How does a binder grip a surface where β-strands run into loops, and greasy side chains sit beside charged ones? Any polar group it buries gives up water and needs a new partner, while nonpolar groups need a close fit. A nanobody faced that problem on large ribosomal subunit protein bL21.

Target sequence: MYVIVEINGQQFKAEQGKKLFVHHIQNAESGAVVEFDKVLLVDNNGEVTVGVPTVEGAKVVCEVLSPLVKGDKVLVFHKKRRKGYRKLNGHRQQFTEVSIKEVIA

Starting nanobody: QVKLQESGGGLVQPGESLTLSCAVSVRGLEILRLGWYRQAPGKQREMVASIDKDGIKLYLDSVKGRFTVSRDNTKNTVKLQMNSLKPEDTAIYYCNAELEDYDDYDDYWGQGTQVTVSS

In silico complex, binder last:
């Protein structure tokens, strides 16, 4: 069984025992539990349920493995302006690595 | 300017339930994350549960399956349903809001509400 879950505007295939790299989740520590409930589709061995827009009661339960994993460096305009100056910084994409512990459908 | 008001704390027996509620008064700022922290005597404050603007829920592993966080974006209210309470859950529970400020992201805190689970 797998589901399609929407996380921060991106769609992921989620199966129990697999890992995901999602956009950084602030305040997540290793061992914390993360729930994603925007399940768009459930495929139970060919029996497909399609959400309208989501499948009610379905969710993906994950454990945080690595709270922060950095990707390739990108340029980011920093929003903070203490002195009225716009700040341009180099920035690497930030991810949280999670293990899918349970898919509830 | 920004006000957080907790309610729903109290004294209960083990195995009982409580619902904490927090009303967030804010004008002109986007609420990025709402959540609950707790602090027991002699311990550091710890995150218990939170929910962000996209509905992603985060839980402390020791409360998973017992506590449920929910948010009503139209009322700027966050709730914590606490089931199967244990003496170890005894703490002051604080509402927390992470807001987008025009200069920065700032955390705002309520005054706390006492939850006591008698042993």
């Amino acid at each position: 069984m797998y589901v399609i879950v929407e996380i921060n505007g991106q769609q992921f295939k989620a199966e129990q025992g697999k890992k995901l790299f999602v956009h950084h989740i602030q305040n997540a520590e290793s061992g914390a539990v993360v729930e994603f409930d925007k399940v768009l589709l459930v495929d139970n061995n060919g029996e497909v349920t399609v959400g309208v827009p989501t499948v009610e009661g379905a969710k993906v339960v994950c454990e945080v493995l690595s709270p922060l994993v950095k990707g390739d460096k990108v340029l980011v305009f920093h929003k903070k302006r203490r002195k009225g100056y716009r700040k341009l910084n180099g920035h690497r994409q930030q991810f949280t690595e999670v293990s899918i512990k349970e898919v509830i459908a | 300017q920004v006000k957080l008001q907790e309610s729903g704390g109290g004294l209960v027996q083990p195995g009982e339930s409580l619902t904490l509620s927090c009303a967030v008064s804010v004008r002109g700022l986007e609420i990025l994350r709402l959540g609950w922290y707790r602090q027991a005597p002699g311990k550091q404050r710890e995150m218990v549960a939170s929910i962000d603007k996209d509905g992603i829920k985060l839980y402390l592993d020791s409360v998973k399956g017992r506590f449920t966080v929910s948010r009503d974006n139209t009322k700027n209210t966050v709730k914590l349903q606490m089931n199967s309470l244990k003496p170890e859950d005894t703490a002051i529970y604080y509402c927390n809001a992470e807001l987008e400020d025009y200069d920065d992201y700032d955390d705002y805190w309520g005054q706390g509400t006492q939850v006591t689970v008698s042993s």

Numbering runs sequentially along each chain, without an antibody scheme. Every structure and effect on binding described here came from computation, not experiment.

At the start, the nanobody's CDR2 lay along a target strand, with Lys57 and Tyr59 forming backbone hydrogen bonds to the target's Glu35 and Val33, respectively. Binder Ile56 rested against target Phe36, Leu58 against Asn27 and Ala28, Tyr59 against Glu35, and framework Lys64 against Val33.

## Round 1: Positions 56 and 59

The double mutation I56V/Y59P was predicted to destabilize the complex severely. No reliable pose emerged to show what became of the contacts with target Phe36, Val33 and Glu35. Valine offers less nonpolar surface and proline lacks a backbone NH for strand pairing, so either could have contributed.

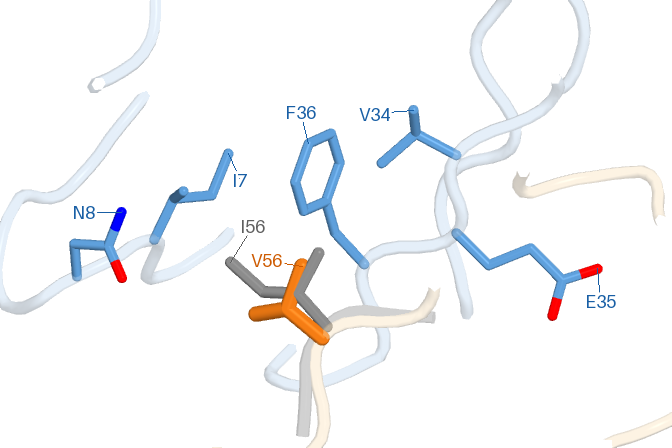
I56V is overlaid on the earlier pose, with the old side chain gray, the new one orange and target residues, including Ile7 and Phe36, blue. Throughout, dashed lines are the polar contacts of just the one model drawn; the discussion ignores those that don't recur across predictions.

## Round 2: Position 58

L58V, made alone, was predicted to stabilize the complex greatly, and it became the running best. Leucine had touched the target's Asn27 and Ala28, whereas valine met Ala28 and Val34. Valine is β-branched and favors extended backbones, so it plausibly suited both the strand pairing and these small nonpolar neighbors.

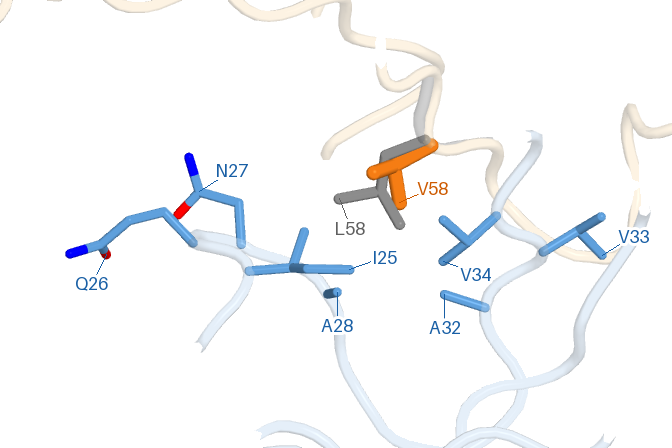
L58V is shown beside target Asn27, Ala28 and Val34.

## Round 3: Positions 58 and 59

For V58R/Y59P, the prediction was a far less stable complex. The variant could not be placed with confidence. It put a charge where valine had met target Ala28 and Val34, and a proline where the backbone had paired with Val33, two possible costs that could not be separated.

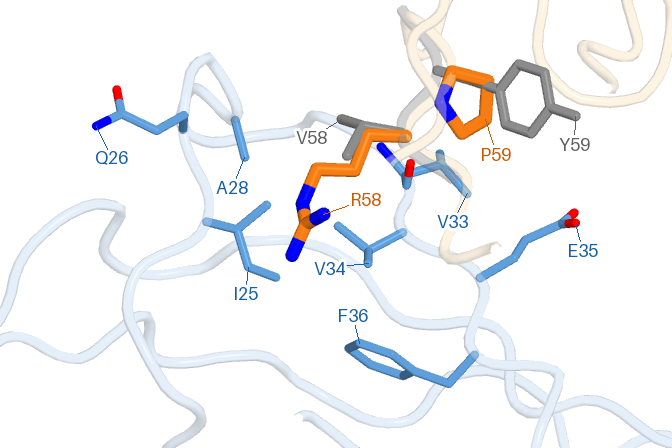
V58R/Y59P is overlaid on the earlier pose near target Ala28, Val33 and Val34.

## Round 4: Positions 57 and 98

K57R/E98Q was predicted to stabilize the complex, and both mutations were carried forward. Arg57 kept the backbone bond to target Glu35 and added a salt bridge to Asp37. In CDR3, where Glu98 had lacked a steady partner, Gln98 hydrogen-bonded to target Gln26. The binder's Tyr105 also settled against Gln26 and hydrogen-bonded to it. The gain could have come from either region.

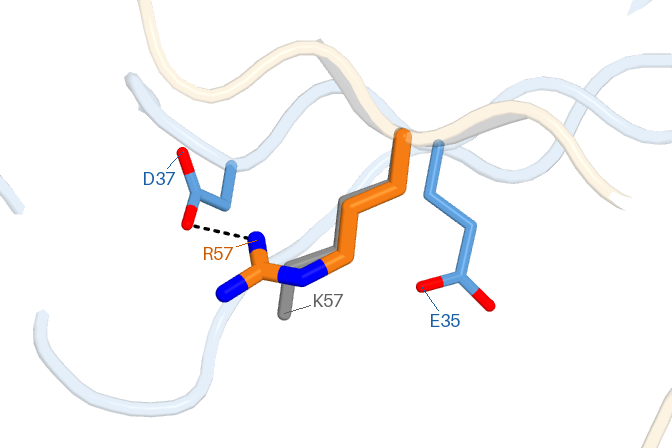
K57R is shown with target Glu35 and Asp37.

## Round 5: Positions 56 and 57

With I56S/R57K came a large predicted destabilization. There was no trustworthy pose to inspect. Small, polar serine would be a poor substitute for isoleucine against target Phe36, and lysine had not bridged to Asp37 in the starting design, so both changes were suspect.

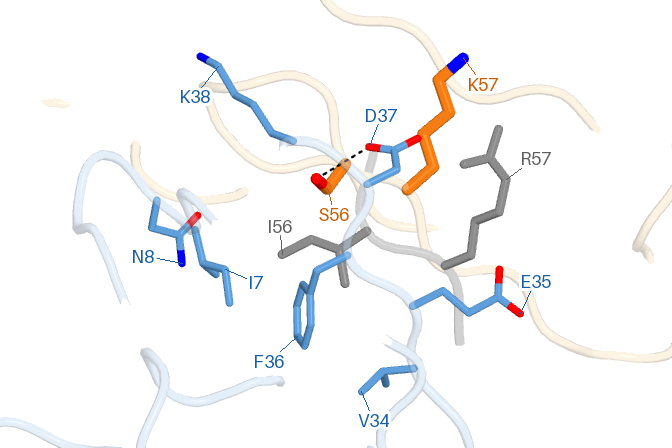
I56S/R57K is shown near target Phe36 and Asp37.

## Round 6: Positions 58 and 98

V58L/Q98D was predicted to destabilize the complex. Leucine reached target Ile25 as well as Ala28 and Val34, but the shorter Asp98 only grazed Gln26, and binder Tyr105 lost its hold on that residue. Touching an extra neighbor evidently did not guarantee a better design.

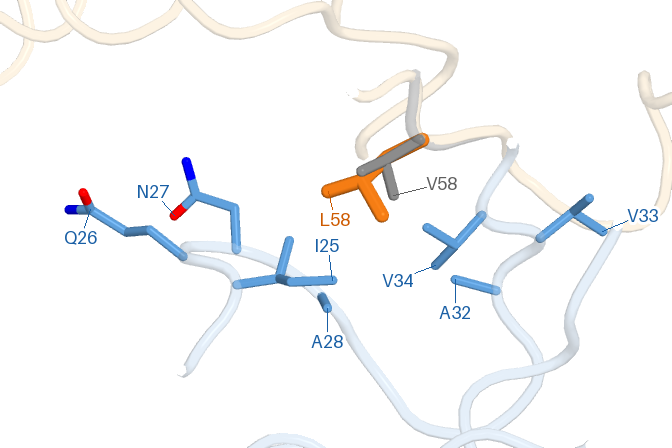
V58L is shown among target Ile25, Ala28 and Val34.

## Round 7: Positions 57 and 59

Predicted stability fell sharply with R57K/Y59N. The binding geometry was uncertain, but the pair removed both the arginine that had bridged to target Asp37 and the ring that had lain against Glu35. Either loss may have mattered.

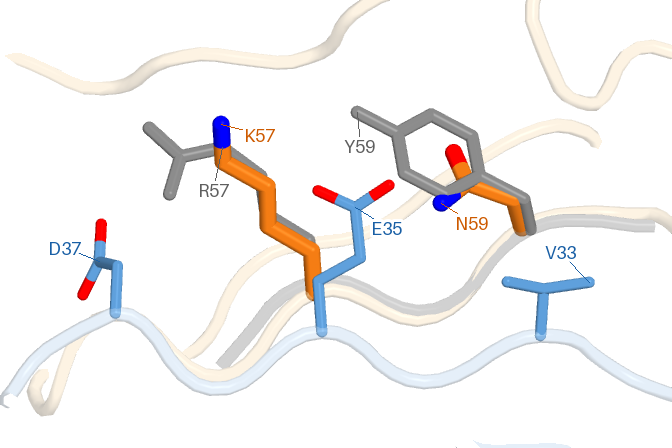
R57K/Y59N is shown with target Val33, Glu35 and Asp37.

## Round 8: Positions 33 and 59

R33A/Y59R was predicted to destabilize the complex strongly. Arg59 kept the backbone bond to target Val33, leaned against that residue and formed a salt bridge with Glu35. Binder Ser50 and Asp61 also gained contacts, with target Asn27 and Val33, respectively.

In CDR1, however, Ala33 touched target Gln26 without arginine's hydrogen bond. Binder Tyr105 let go of Gln26, and Arg57 lost its backbone bond to Glu35. These losses apparently outweighed the new charge pair.

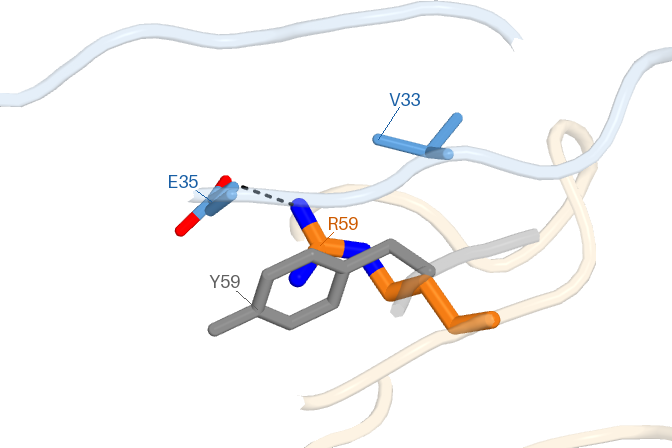
Y59R is shown beside target Val33 and Glu35.

## Round 9: Position 50

The single mutation S50P left the modelled complex much less stable. Neither serine nor proline touched the target steadily, so contacts did not explain the result. Proline may have distorted the backbone leading into CDR2.

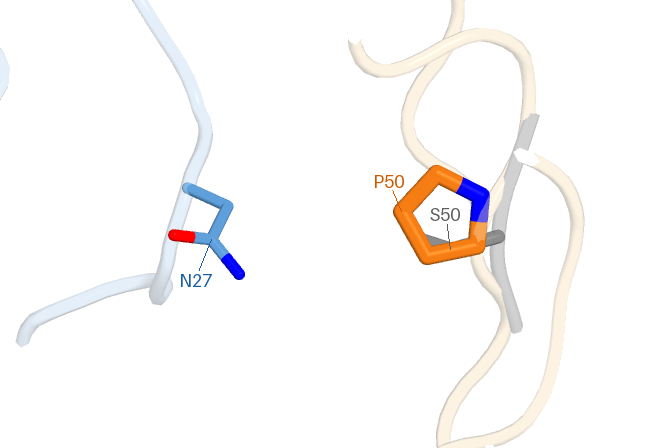
S50P is shown with target Asn27.

## Round 10: Positions 58 and 59

V58K/Y59R was predicted to destabilize the complex heavily. No dependable pose was found. Target Glu35 might seem to invite positive charge, but lysine replaced a valine with nonpolar partners, and arginine again removed the aromatic ring.

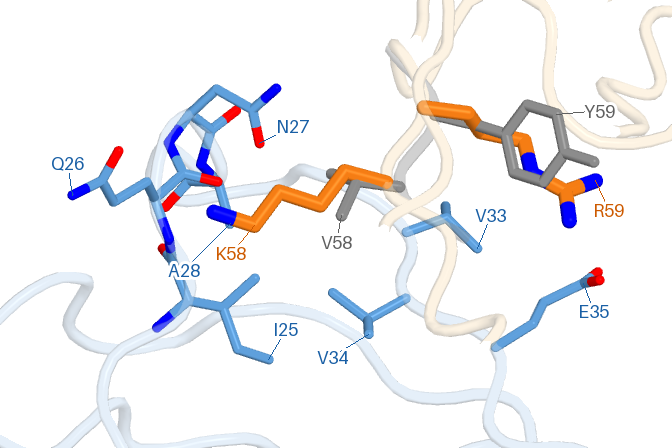
V58K/Y59R is overlaid on the earlier pose near target Ala28, Val34 and Glu35.

## Round 11: Positions 58 and 59

A large loss of predicted stability followed V58P/Y59L. Its contacts could not be assigned reliably. Nonpolar character alone was apparently insufficient along target Val33 to Glu35, perhaps because proline constrains the backbone and leucine lacks a flat face.

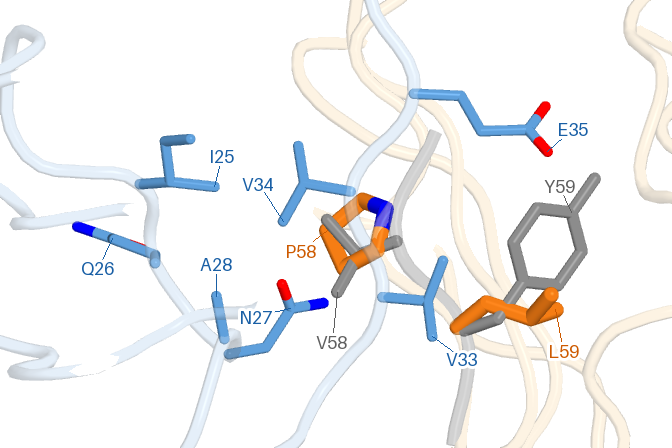
V58P/Y59L is overlaid on the earlier pose by target Val33, Val34 and Glu35.

## Round 12: Positions 55 and 105

G55R/Y105S was predicted to stabilize the complex and became the running best. Gly55 had only brushed target Glu35 and Asp37, whereas Arg55 lay against Asp37 and Lys38 and formed a salt bridge with Asp37. Ser105 gave up tyrosine's contacts with target Gln26. The new bridge was a tempting explanation, but neither mutation was tested alone.

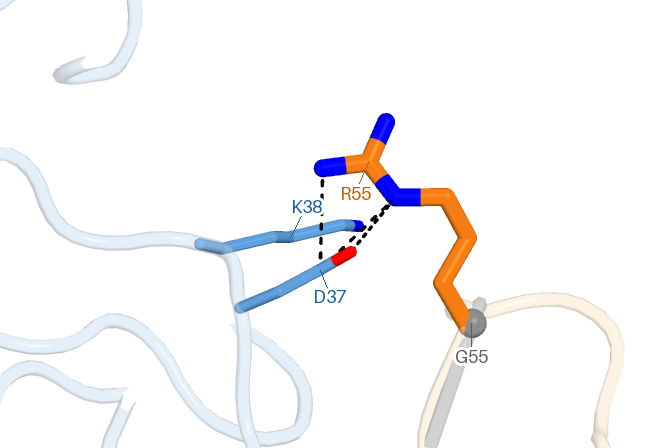
G55R is shown beside target Asp37 and Lys38.

## Round 13: Position 58

On its own, V58G was predicted to destabilize the complex drastically. No convincing pose remained. Glycine has no side chain to offer target Ala28 and Val34, and it loosens the backbone, which suggested that valine supplied packing, stiffness or both.

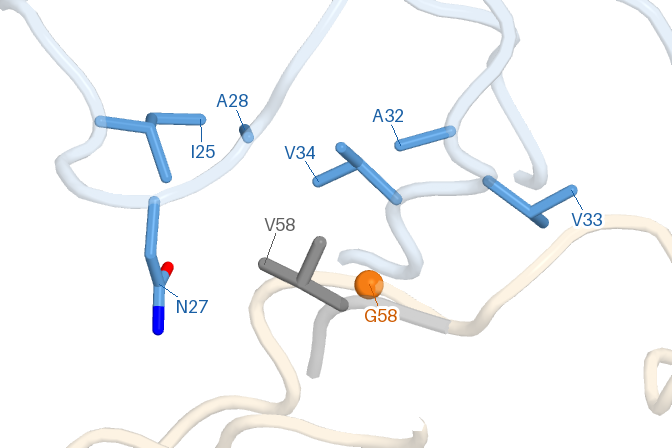
V58G is overlaid on the earlier pose near target Ala28 and Val34.

## Round 14: Positions 54 and 59

D54Q/Y59F left predicted stability about the same, and the running best was kept. Gln54 replaced the salt bridge to target Lys38 with a hydrogen bond. Phe59 preserved both the backbone bond to Val33 and the contact with Glu35, suggesting that tyrosine's hydroxyl was dispensable.

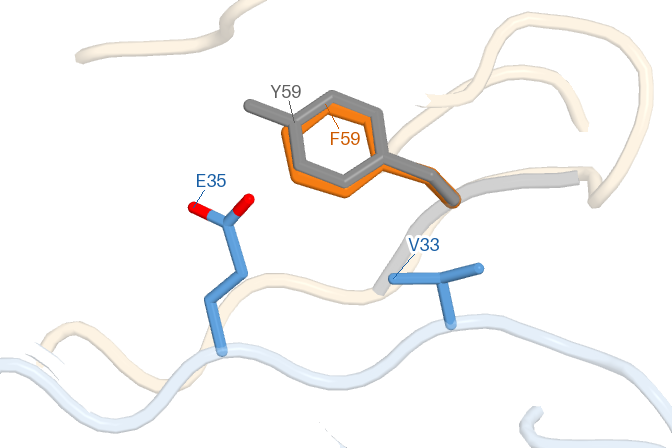
Y59F is shown with target Val33 and Glu35.

## Round 15: Positions 58 and 59

With V58M/Y59N, the complex was predicted to be far less stable. Its arrangement was unresolved. Flexible methionine may have fitted poorly at target Ala28 and Val34, or asparagine may have failed to replace the ring against Glu35.

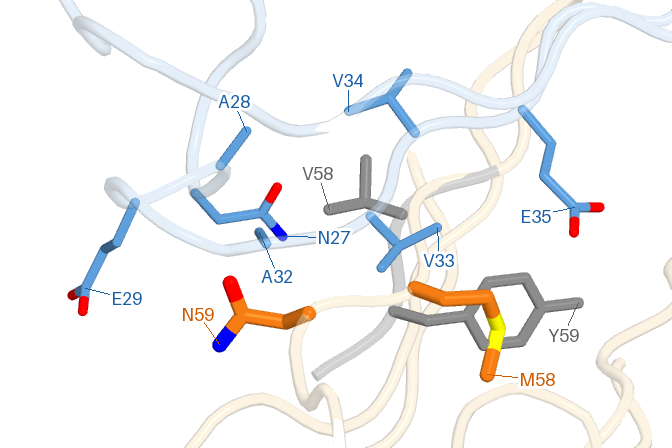
V58M/Y59N is overlaid on the earlier pose beside target Ala28, Val34 and Glu35.

## Round 16: Positions 57 and 98

R57G/Q98N was predicted to destabilize the complex greatly. Gly57 retained the backbone bond to target Glu35 but lost the bridge to Asp37. Asn98, one methylene shorter than glutamine, no longer held Gln26, and binder Arg55 slipped off target Lys38. Backbone pairing apparently could not make up for these side-chain losses.

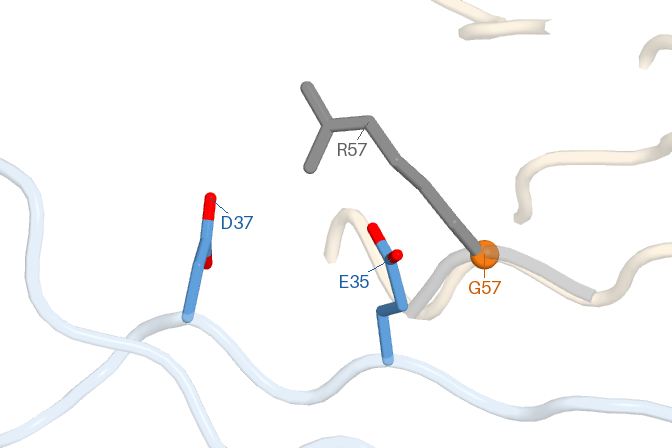
R57G is shown near target Glu35 and Asp37.

## Round 17: Positions 55 and 59

R55M/Y59F made essentially no difference to predicted stability and was not kept. Phe59 again reproduced tyrosine's contacts, while Met55 only skimmed target Glu35 and Asp37. Losing Arg55's salt bridge at so little apparent cost argued against crediting it with the gain in round 12.

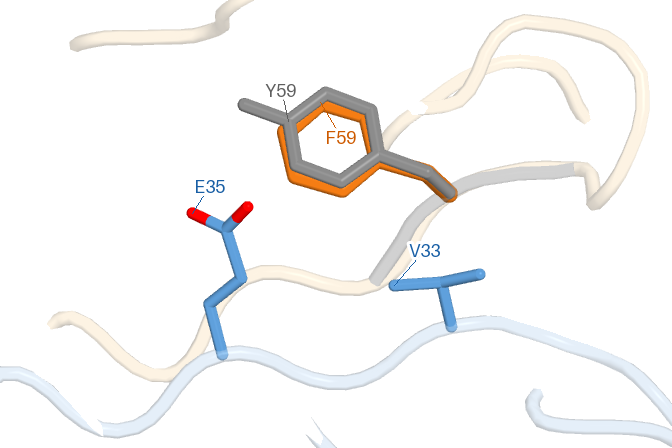
Y59F is shown alongside target Val33 and Glu35.

## The final design

The overall best came from round 12. It carried G55R/K57R/L58V/E98Q/Y105S and was predicted to form a far more stable complex than the starting nanobody, with a confidently modelled interface.

Final nanobody: QVKLQESGGGLVQPGESLTLSCAVSVRGLEILRLGWYRQAPGKQREMVASIDKDRIRVYLDSVKGRFTVSRDNTKNTVKLQMNSLKPEDTAIYYCNAQLEDYDDSDDYWGQGTQVTVSS

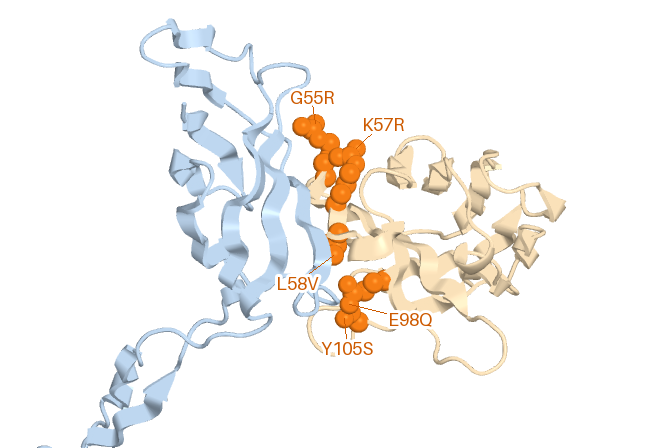
The whole final complex is shown with the target pale blue, the binder pale orange and the side chains that differ from the start as orange spheres.

The predictions favored a binder whose residues 56 to 59 ran along the target strand, with backbone bonds from 57 to Glu35 and from 59 to Val33. The clearest preference was for compact valine at 58, against target Ala28 and Val34, where both leucine and glycine fared much worse.

Evidence from paired mutations pointed, less directly, to isoleucine at 56 against target Phe36, arginine at 57 reaching Asp37, an aromatic ring at 59 against Glu35, and glutamine at 98 bonding to Gln26. Binder positions 54, 55 and 105 appeared more forgiving. The predictions disfavored proline at 50, along with combinations that put proline or positive charge at 58 or 59, removed the ring at 59, or shortened the side chains at 56, 57 or 98.